Reading a nanobody interface with a NIPSNAP domain

The starting design is a nanobody that lies across helices and strands of a NIPSNAP domain-containing protein from Burkholderiaceae. Its structures are modelled, so every effect on binding is a prediction rather than a measurement.

Target: MIIELRTYKLKVGALEQYVRLYREHGYALQSRALGEPLGWYTVDGGILSTVISLWRYDSHEDRAQKRANLAANQDWQAYLREVSPLFEAMNNQFLVPIQLGAEART

Starting nanobody: QLQLVESGGGLVQAGGSLRLSCTASGSHFEQGWFRQGPGKEREFVAYIQQADGSTYYADSVKGRFTISRDNAKNTLYLQMNSLKSEDTAVYYCAAEPLLTPGGNVWGKGTRVTVSS

Computed backbone of the complex, before any changes:
């Protein structure tokens, strides 16, 4: 299992438009292809106009296949054409869960 | 728009080697290789993350294939060693544009045939 953290920097003034387009046209398509995200967030303090999302996959192979399948979806490509002008930059990180419950140290 | 051009495919005997190349135009976030064998769905082979150069492989190719990138030439490579007949496929270069999250851009493919 792997976790991906994605960080999208939107152009100044574009955050609200991006969130609306994602809610209306992107979320259902992406969730059907990738599964539901673990979370979606905006940054309330720090680097403004930023969206963070978290995704779970069984493996890097699972991630690559699911993303390739999503990319082949014509409605997804239409959505991407609407939102692409709104992005300034993006980054990702792959995360490994830390087990903290019953095995926590004293 | 981002365009990808693959090369290096051909006919090779089992146990042999080939090196595939993919030249990109435009910006991209991560690059990889997929393949489609006869009568099969397109499947993941390998990818490399642009930010830190981390590499990831399908289990079927681990230890035999090596993905690498020459950033100065904007070129992605797949070194394929110890080729098996099961590796016969059309190999596609793929990239996600830096500004288009969640999408892959595909090349036209290069054919690799491994004879026994």
């Amino acid at each position: 299992m792997i976790i991906e953290l994605r960080t999208y920097k939107l152009k100044v003034g574009a955050l609200e438009q991006y969130v609306r387009l994602y809610r209306e046209h992107g979320y259902a398509l992406q969730s059907r292809a990738l599964g539901e995200p673990l979370g979606w967030y905006t940054v309330d303090g720090g680097i403004l106009s930023t969206v963070i999302s978290l995704w779970r996959y069984d493996s890097h192979e699972d991630r690559a296949q699911k993303r390739a399948n999503l990319a082949a979806n014509q409605d997804w490509q239409a959505y991407l054409r609407e939102v692409s002008p709104l992005f300034e930059a993006m980054n990702n990180q792959f995360l490994v869960p830390i087990q903290l419950g019953a095995e926590a140290r004293t | 728009q981002l365009q990808l051009v693959e090369s290096g495919g051909g006919l090779v005997q089992a146990g042999g080697s080939l090196r595939l190349s993919c030249t990109a135009s435009g910006s991209h976030f991560e690059q990889g290789w997929f393949r489609q064998g006869p009568g099969k769905e397109r499947e993941f082979v390998a990818y490399i993350q642009q930010a830190d150069g981390s590499t990831y492989y399908a289990d079927s190719v681990k230890g035999r294939f090596t993905i690498s990138r020459d950033n100065a030439k904007n070129t992605l490579y797949l070194q394929m060693n110890s080729l098996k007949s099961e590796d016969t496929a059309v190999y596609y270069c793929a990239a996600e544009p830096l500004l288009t999250p969640g999408g892959n851009v595909w090349g036209k493919g290069t054919r690799v045939t491994v004879s026994s």

Numbering runs sequentially along each chain, without an antibody scheme. The nanobody's Phe34, Phe44, Tyr47 and Trp106 rest along the target helix that carries His60, Ala64 and Ala68. Its Phe29, Gln49, Tyr56 and Pro101 meet the target's strands. Its Glu30 forms salt bridges with target Arg63 and Arg67, and its Glu96 with target Arg6 and Arg67. Each design is made from, and compared with, the best so far, which we call the incumbent.

1. How does P101L alter binding? It is predicted to erode it. The binder's proline nestles against target Tyr8, Phe87 and Met90, whereas leucine keeps only Phe87 and picks up Ser84. The binder's Leu98 now reaches target Met90, but its Tyr47 and Thr100 lose packing. The compact ring probably fits this spot better and helps shape the loop, so proline stays.

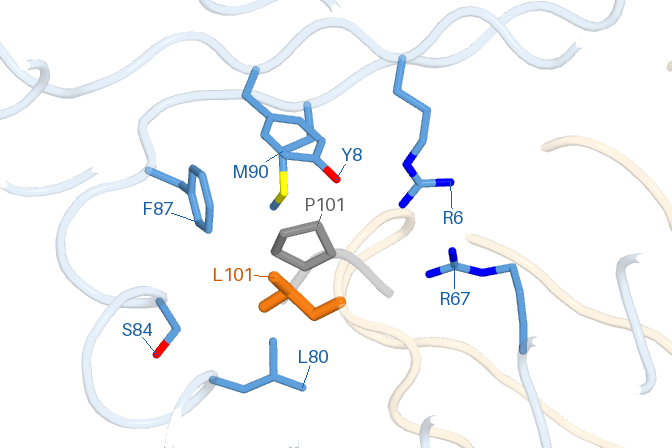
P101L, with the old side chain gray, the new one orange, and target residues including Tyr8, Ser84, Phe87 and Met90 blue. The close-ups each come from a single predicted structure, whose polar contacts are dashed; the text goes by what most predictions agree on, which may be fewer bonds.

2. Would you expect Q49S to gain or lose affinity? It loses predicted affinity. The binder's glutamine hydrogen-bonds to target Asn92 and lies against Phe94, while serine only grazes Asn92. The binder's Tyr47 also lets go of target Arg63 and Ala64. Serine is still polar, but seems too short to span the gap.

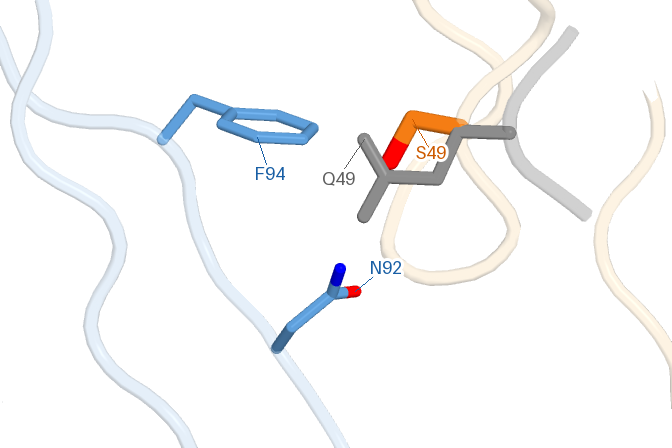
Q49S beside target Asn92 and Phe94.

3. Does P97A do anything to binding at all? Not really, the prediction is about neutral. Neither proline nor alanine makes lasting contact with the target here. The binder's Thr100 comes away from target Leu80 at no evident cost, which suggests that this contact is minor. The starting design remains the incumbent.

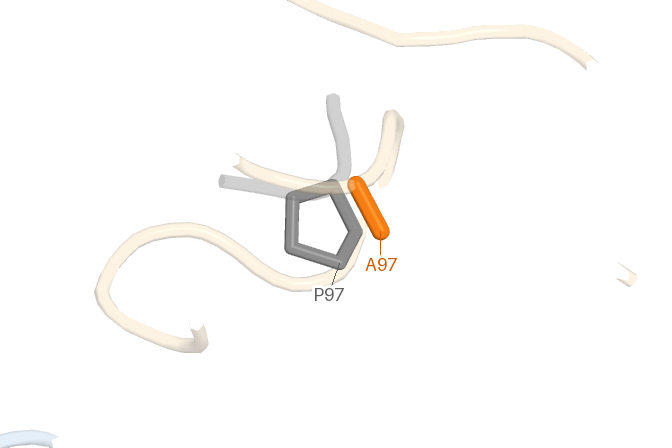
P97A, with no target residue near enough to draw.

4. Is it true that Y56M would impair recognition? True, computed recognition suffers. The binder's tyrosine sits against two target rings, His60 and Phe94, which a flexible methionine may match less well. This design cannot be placed reliably on the target, however, so its new contacts are uncertain and the explanation is tentative.

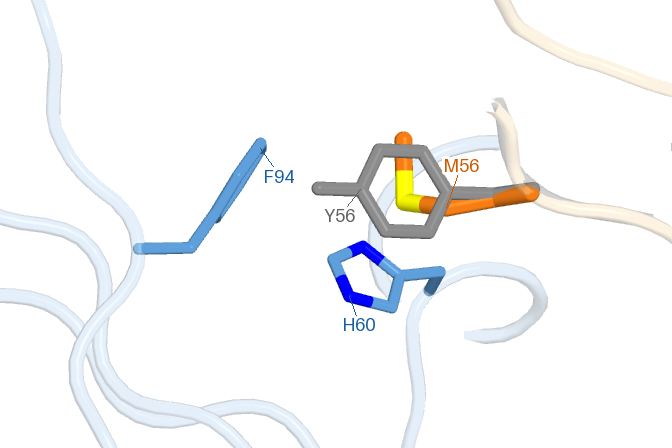
Y56M, laid onto the earlier design's pose, with target His60 and Phe94.

5. Do H28Y and Q31M together make a better binder? Yes, a far better one by prediction. Neither position holds a steady contact with the target before or after, and the only gain is between the binder's Leu99 and target Phe87. The contacts do not explain so large an effect, nor can we apportion it between the changes. Both are carried forward in the new incumbent.

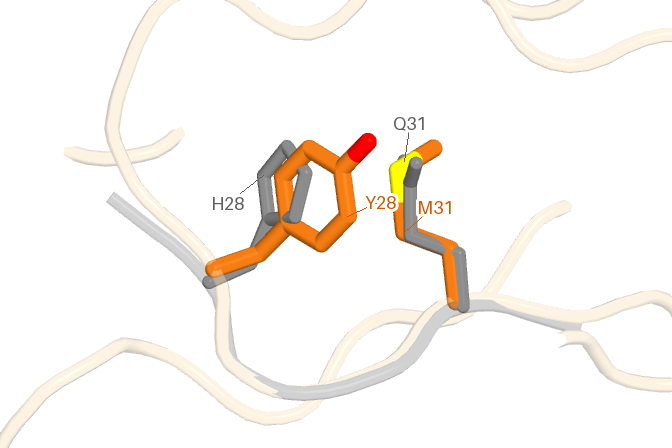
H28Y and Q31M, with no target residue close enough to show.

6. What does Y56Q do to binding? It lowers it in the model. The binder's glutamine still touches target Phe94, and trades tyrosine's packing against target His60 for a hydrogen bond. Elsewhere, despite a few new contacts, the binder's Phe34, Arg42 and Phe44 each lose one with the helix, and its Glu30 approaches the like charge of target Glu4. A hydrogen bond apparently cannot replace a broad aromatic face.

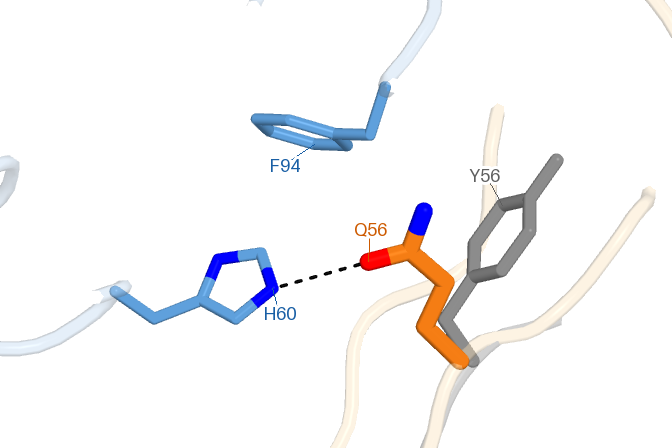
Y56Q near target His60 and Phe94, with the old binder laid onto the new pose.

7. With Y56M and P101W combined, does affinity rise or fall? Predicted affinity falls sharply. The binder's methionine retains tyrosine's partners, target His60 and Phe94. Its tryptophan keeps target Tyr8 and reaches Arg6 and Trp76, but abandons Phe87 and Met90, which proline covered. Several contacts along the helix also go. The bulky ring may shift how the binder sits, though we cannot separate the two changes here.

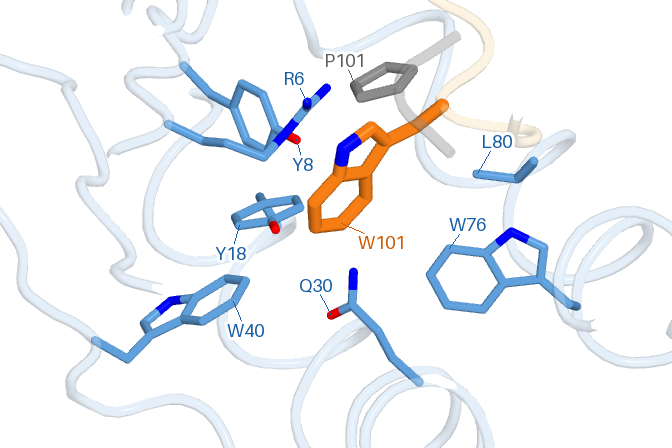
P101W among target residues including Arg6, Tyr8, Trp76 and Leu80.

8. Does E96Y make any difference? Yes, it greatly weakens predicted binding. The binder's glutamate pairs with target Arg6 and Arg67, while tyrosine merely brushes those two and Met90. The binder's Tyr47, Leu99 and Thr100 lose packing as well. Two arginines form a positive patch, and removing their negative partner is the likely cause of the damage.

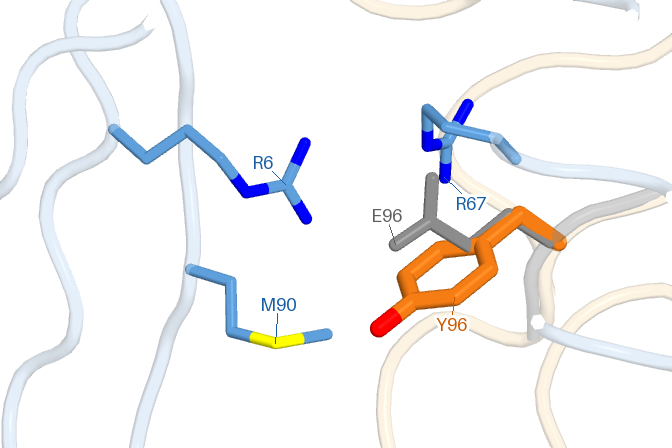
E96Y with target Arg6, Arg67 and Met90.

9. Suppose someone claims that P101G with G102W would impair recognition: is that so? It is, according to the prediction. The binder's Gly101 has no lasting contact, and its Trp102 takes over target Phe87 and Met90 and adds Leu80. Neither recovers proline's contact with target Tyr8 or the old glycine's backbone hydrogen bond to target Trp76. Moving hydrophobic bulk one place along seems a poor substitute for the original loop shape.

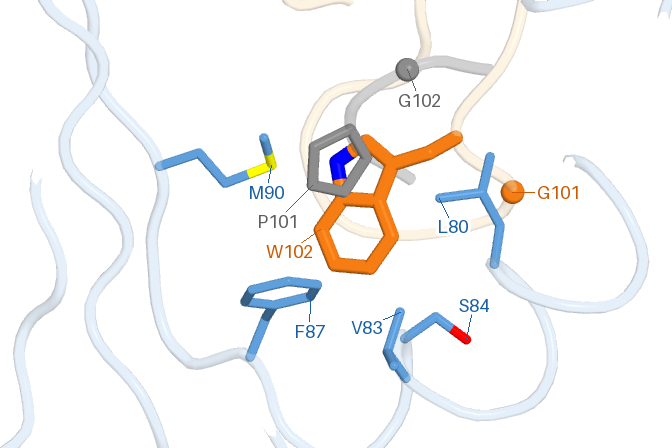
P101G and G102W near target Leu80, Phe87 and Met90, with the old binder laid onto the new pose.

10. Does P101F improve this binder? No, it is computed to be far worse. Phenylalanine keeps proline's contacts with target Tyr8 and Phe87 but misses Met90. It makes a backbone hydrogen bond to target Trp76, while the binder's Gly102 loses its own. Since leucine also falls short here, hydrophobicity alone appears insufficient, and size and backbone geometry probably matter.

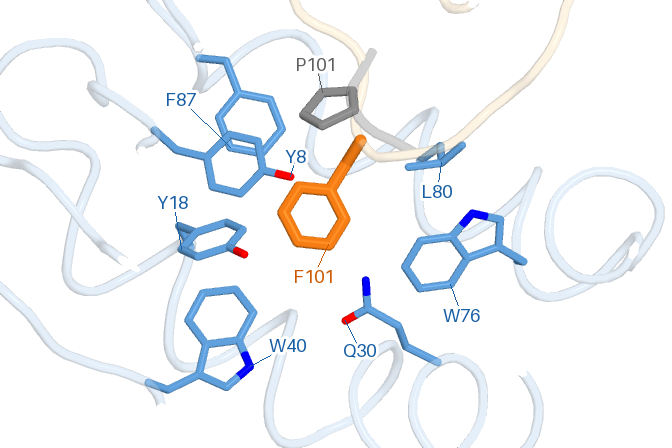
P101F among target residues including Tyr8, Trp76, Leu80 and Phe87.

11. How do Y56R and E96D together affect binding? They erode it severely in the prediction. The original binder residues supply packing against target His60 and Phe94 and salt bridges to target Arg6 and Arg67. No dependable pose emerges for their replacements. Aspartate keeps the charge with less reach, and arginine gives up the aromatic ring, so either or both could be responsible.

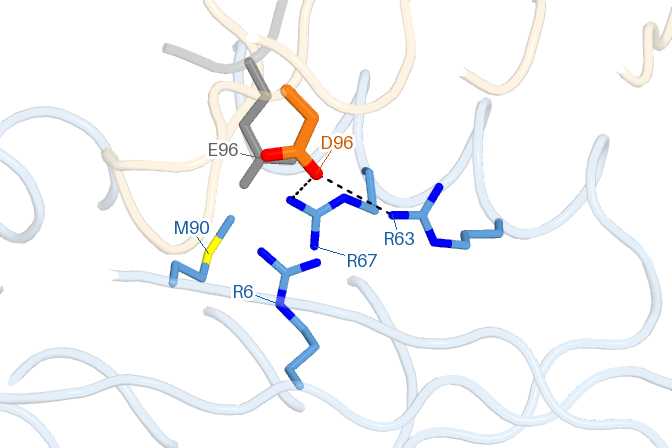
E96D with target Arg6, Arg63, Arg67 and Met90.

12. Can you tell whether P101I with G102L gains or loses affinity? It loses a great deal of modelled affinity. In place of proline's close fit, the binder's isoleucine only skims target Ser84. Its leucine meets target Leu80 but lacks glycine's backbone bond to Trp76, and the binder's Leu99 and Thr100 lose their packing. Two branched side chains may prevent the turn that proline and glycine allow.

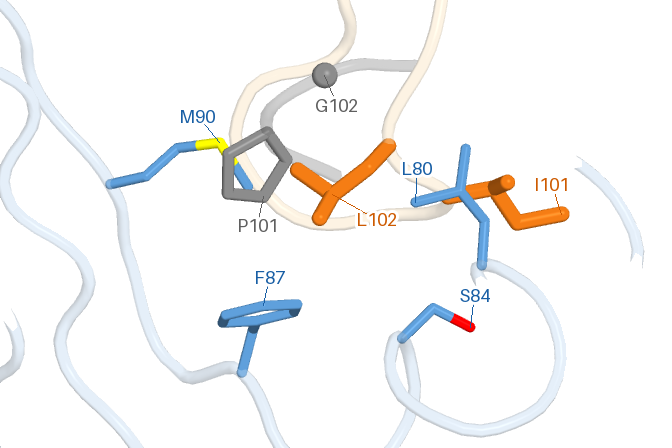
P101I and G102L near target Leu80, Ser84, Phe87 and Met90, with the old binder laid onto the new pose.

13. Does N104L have any effect on binding? Yes, it is predicted to strengthen it. The binder's asparagine touches target Ala71, and leucine covers both Ala71 and Ala68. Alanine side chains offer no hydrogen-bonding partner, so a nonpolar neighbour plausibly suits this stretch of helix better. This design becomes the incumbent, with N104L joining H28Y and Q31M.

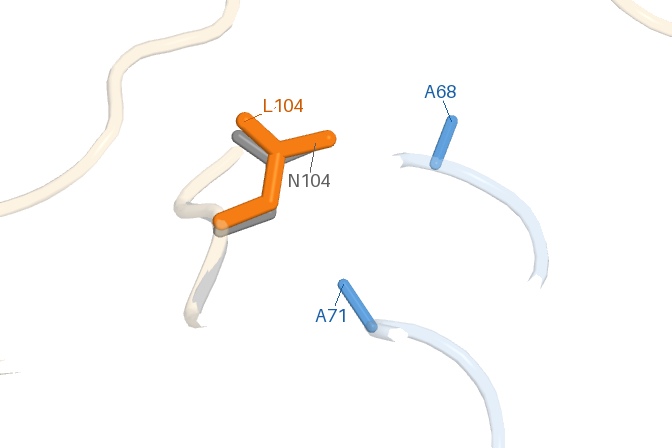
N104L beside target Ala68 and Ala71.

14. Is it fair to say that L99G would impair recognition? No, predicted recognition stays about steady. The binder's leucine lies against target Phe87, Glu88 and Ala89, whereas glycine makes only glancing contact with Ser84 and Phe87. A side chain can apparently touch several residues and still contribute little overall. With nothing gained, the incumbent keeps its leucine.

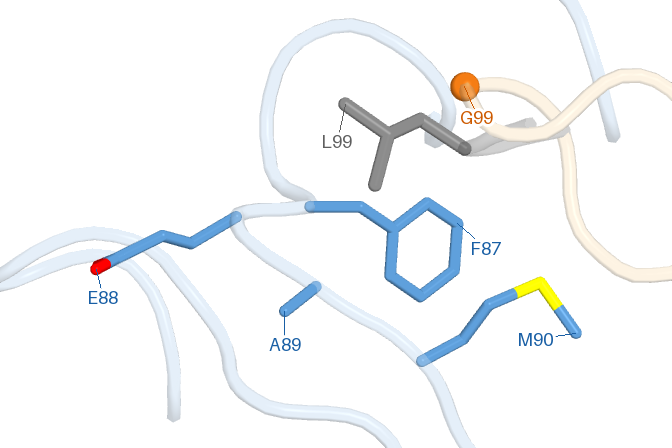
L99G with target Phe87, Glu88, Ala89 and Met90.

15. Does Y47W give us a better binder? No, it is computed to be much the same. The binder's tyrosine hydrogen-bonds to target His60 and Arg63, while tryptophan scarcely reaches Arg63. The binder's Gln49 loses its bond to target Asn92, and its Tyr56 and Leu104 each shed a contact. The contacts do not explain why these losses cost so little. Tyrosine stays.

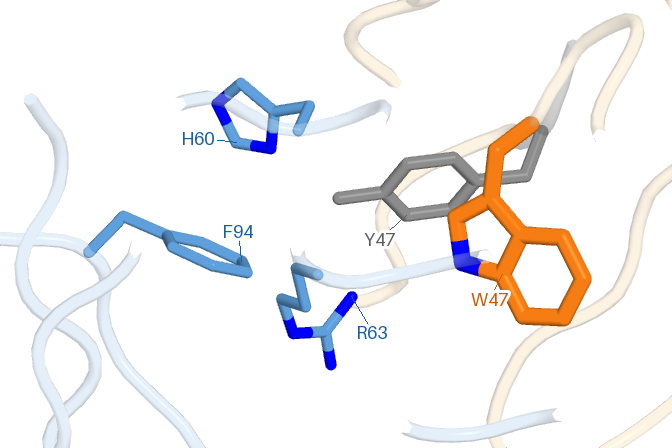
Y47W near target His60, Arg63 and Phe94.

16. What happens to binding with F29V? It gets a predicted boost. The binder's phenylalanine spreads over target Met90, Asn91 and Asn92, and valine touches only Met90. Elsewhere the binder's Tyr47 gains target Ala64, while its Leu99 loses target Ala89. Perhaps the smaller side chain lets the binder settle more comfortably, though the contacts leave that open. F29V is carried into a new incumbent.

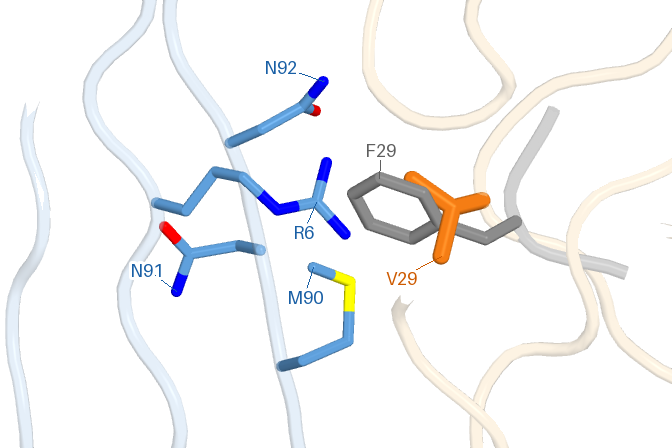
F29V with target Arg6, Met90, Asn91 and Asn92.

17. Relative to the incumbent, does E30K gain or lose affinity? It loses heavily in the prediction. The binder's glutamate forms a salt bridge with target Arg63, although it also lies near the negative target Glu4. Lysine touches target Arg63 and Phe94, but sets a positive charge beside that arginine. The binder's Glu96 switches to target Arg63, giving up Arg6 and Arg67. One reversed charge seems to upset the whole network.

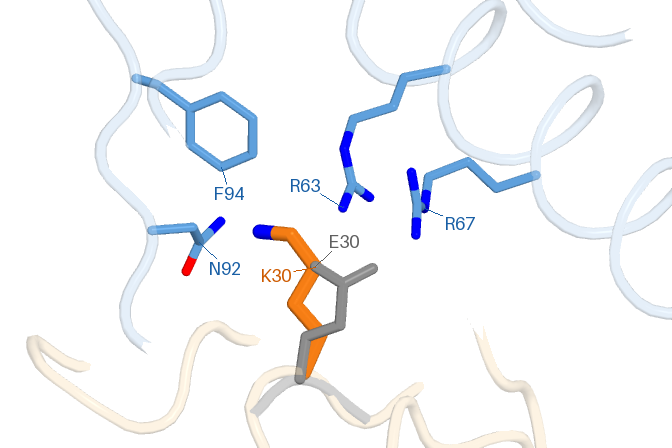
E30K with target Arg63, Arg67, Asn92 and Phe94.

The best design overall is design 16, which carries H28Y, F29V, Q31M and N104L. It is predicted to bind far better than the start, and its interface is modelled with confidence.

Final nanobody: QLQLVESGGGLVQAGGSLRLSCTASGSYVEMGWFRQGPGKEREFVAYIQQADGSTYYADSVKGRFTISRDNAKNTLYLQMNSLKSEDTAVYYCAAEPLLTPGGLVWGKGTRVTVSS

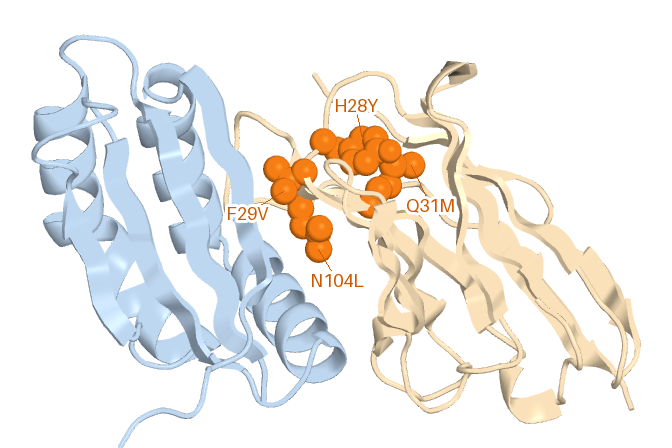
The final complex, with the target pale blue, the binder pale orange, and side chains that differ from the start as orange spheres.

What, then, does this target want from a binder? The predictions favor glutamates at binder positions 30 and 96, facing target Arg6, Arg63 and Arg67. They favor the binder's compact Pro101 against target Tyr8, Phe87 and Met90, followed by a glycine whose backbone bonds to target Trp76. They also prefer tyrosine at binder position 56, against target His60 and Phe94, and the reach of glutamine over serine at binder position 49.

The alanines of the target helix appear to suit nonpolar partners, with the binder's Leu104 joining its Phe34, Phe44 and Trp106, though those three are never varied. At binder position 29, valine against target Met90 is preferred to phenylalanine. The binder's Tyr28 and Met31 are favored as a pair, for reasons the contacts do not reveal, and its positions 47, 97 and 99 each tolerate the one change tried. For predicted binding, the things to avoid in the binder are reversing the charge at 30, removing it at 96, giving up the ring at 56, and putting bulky side chains at 101 and 102.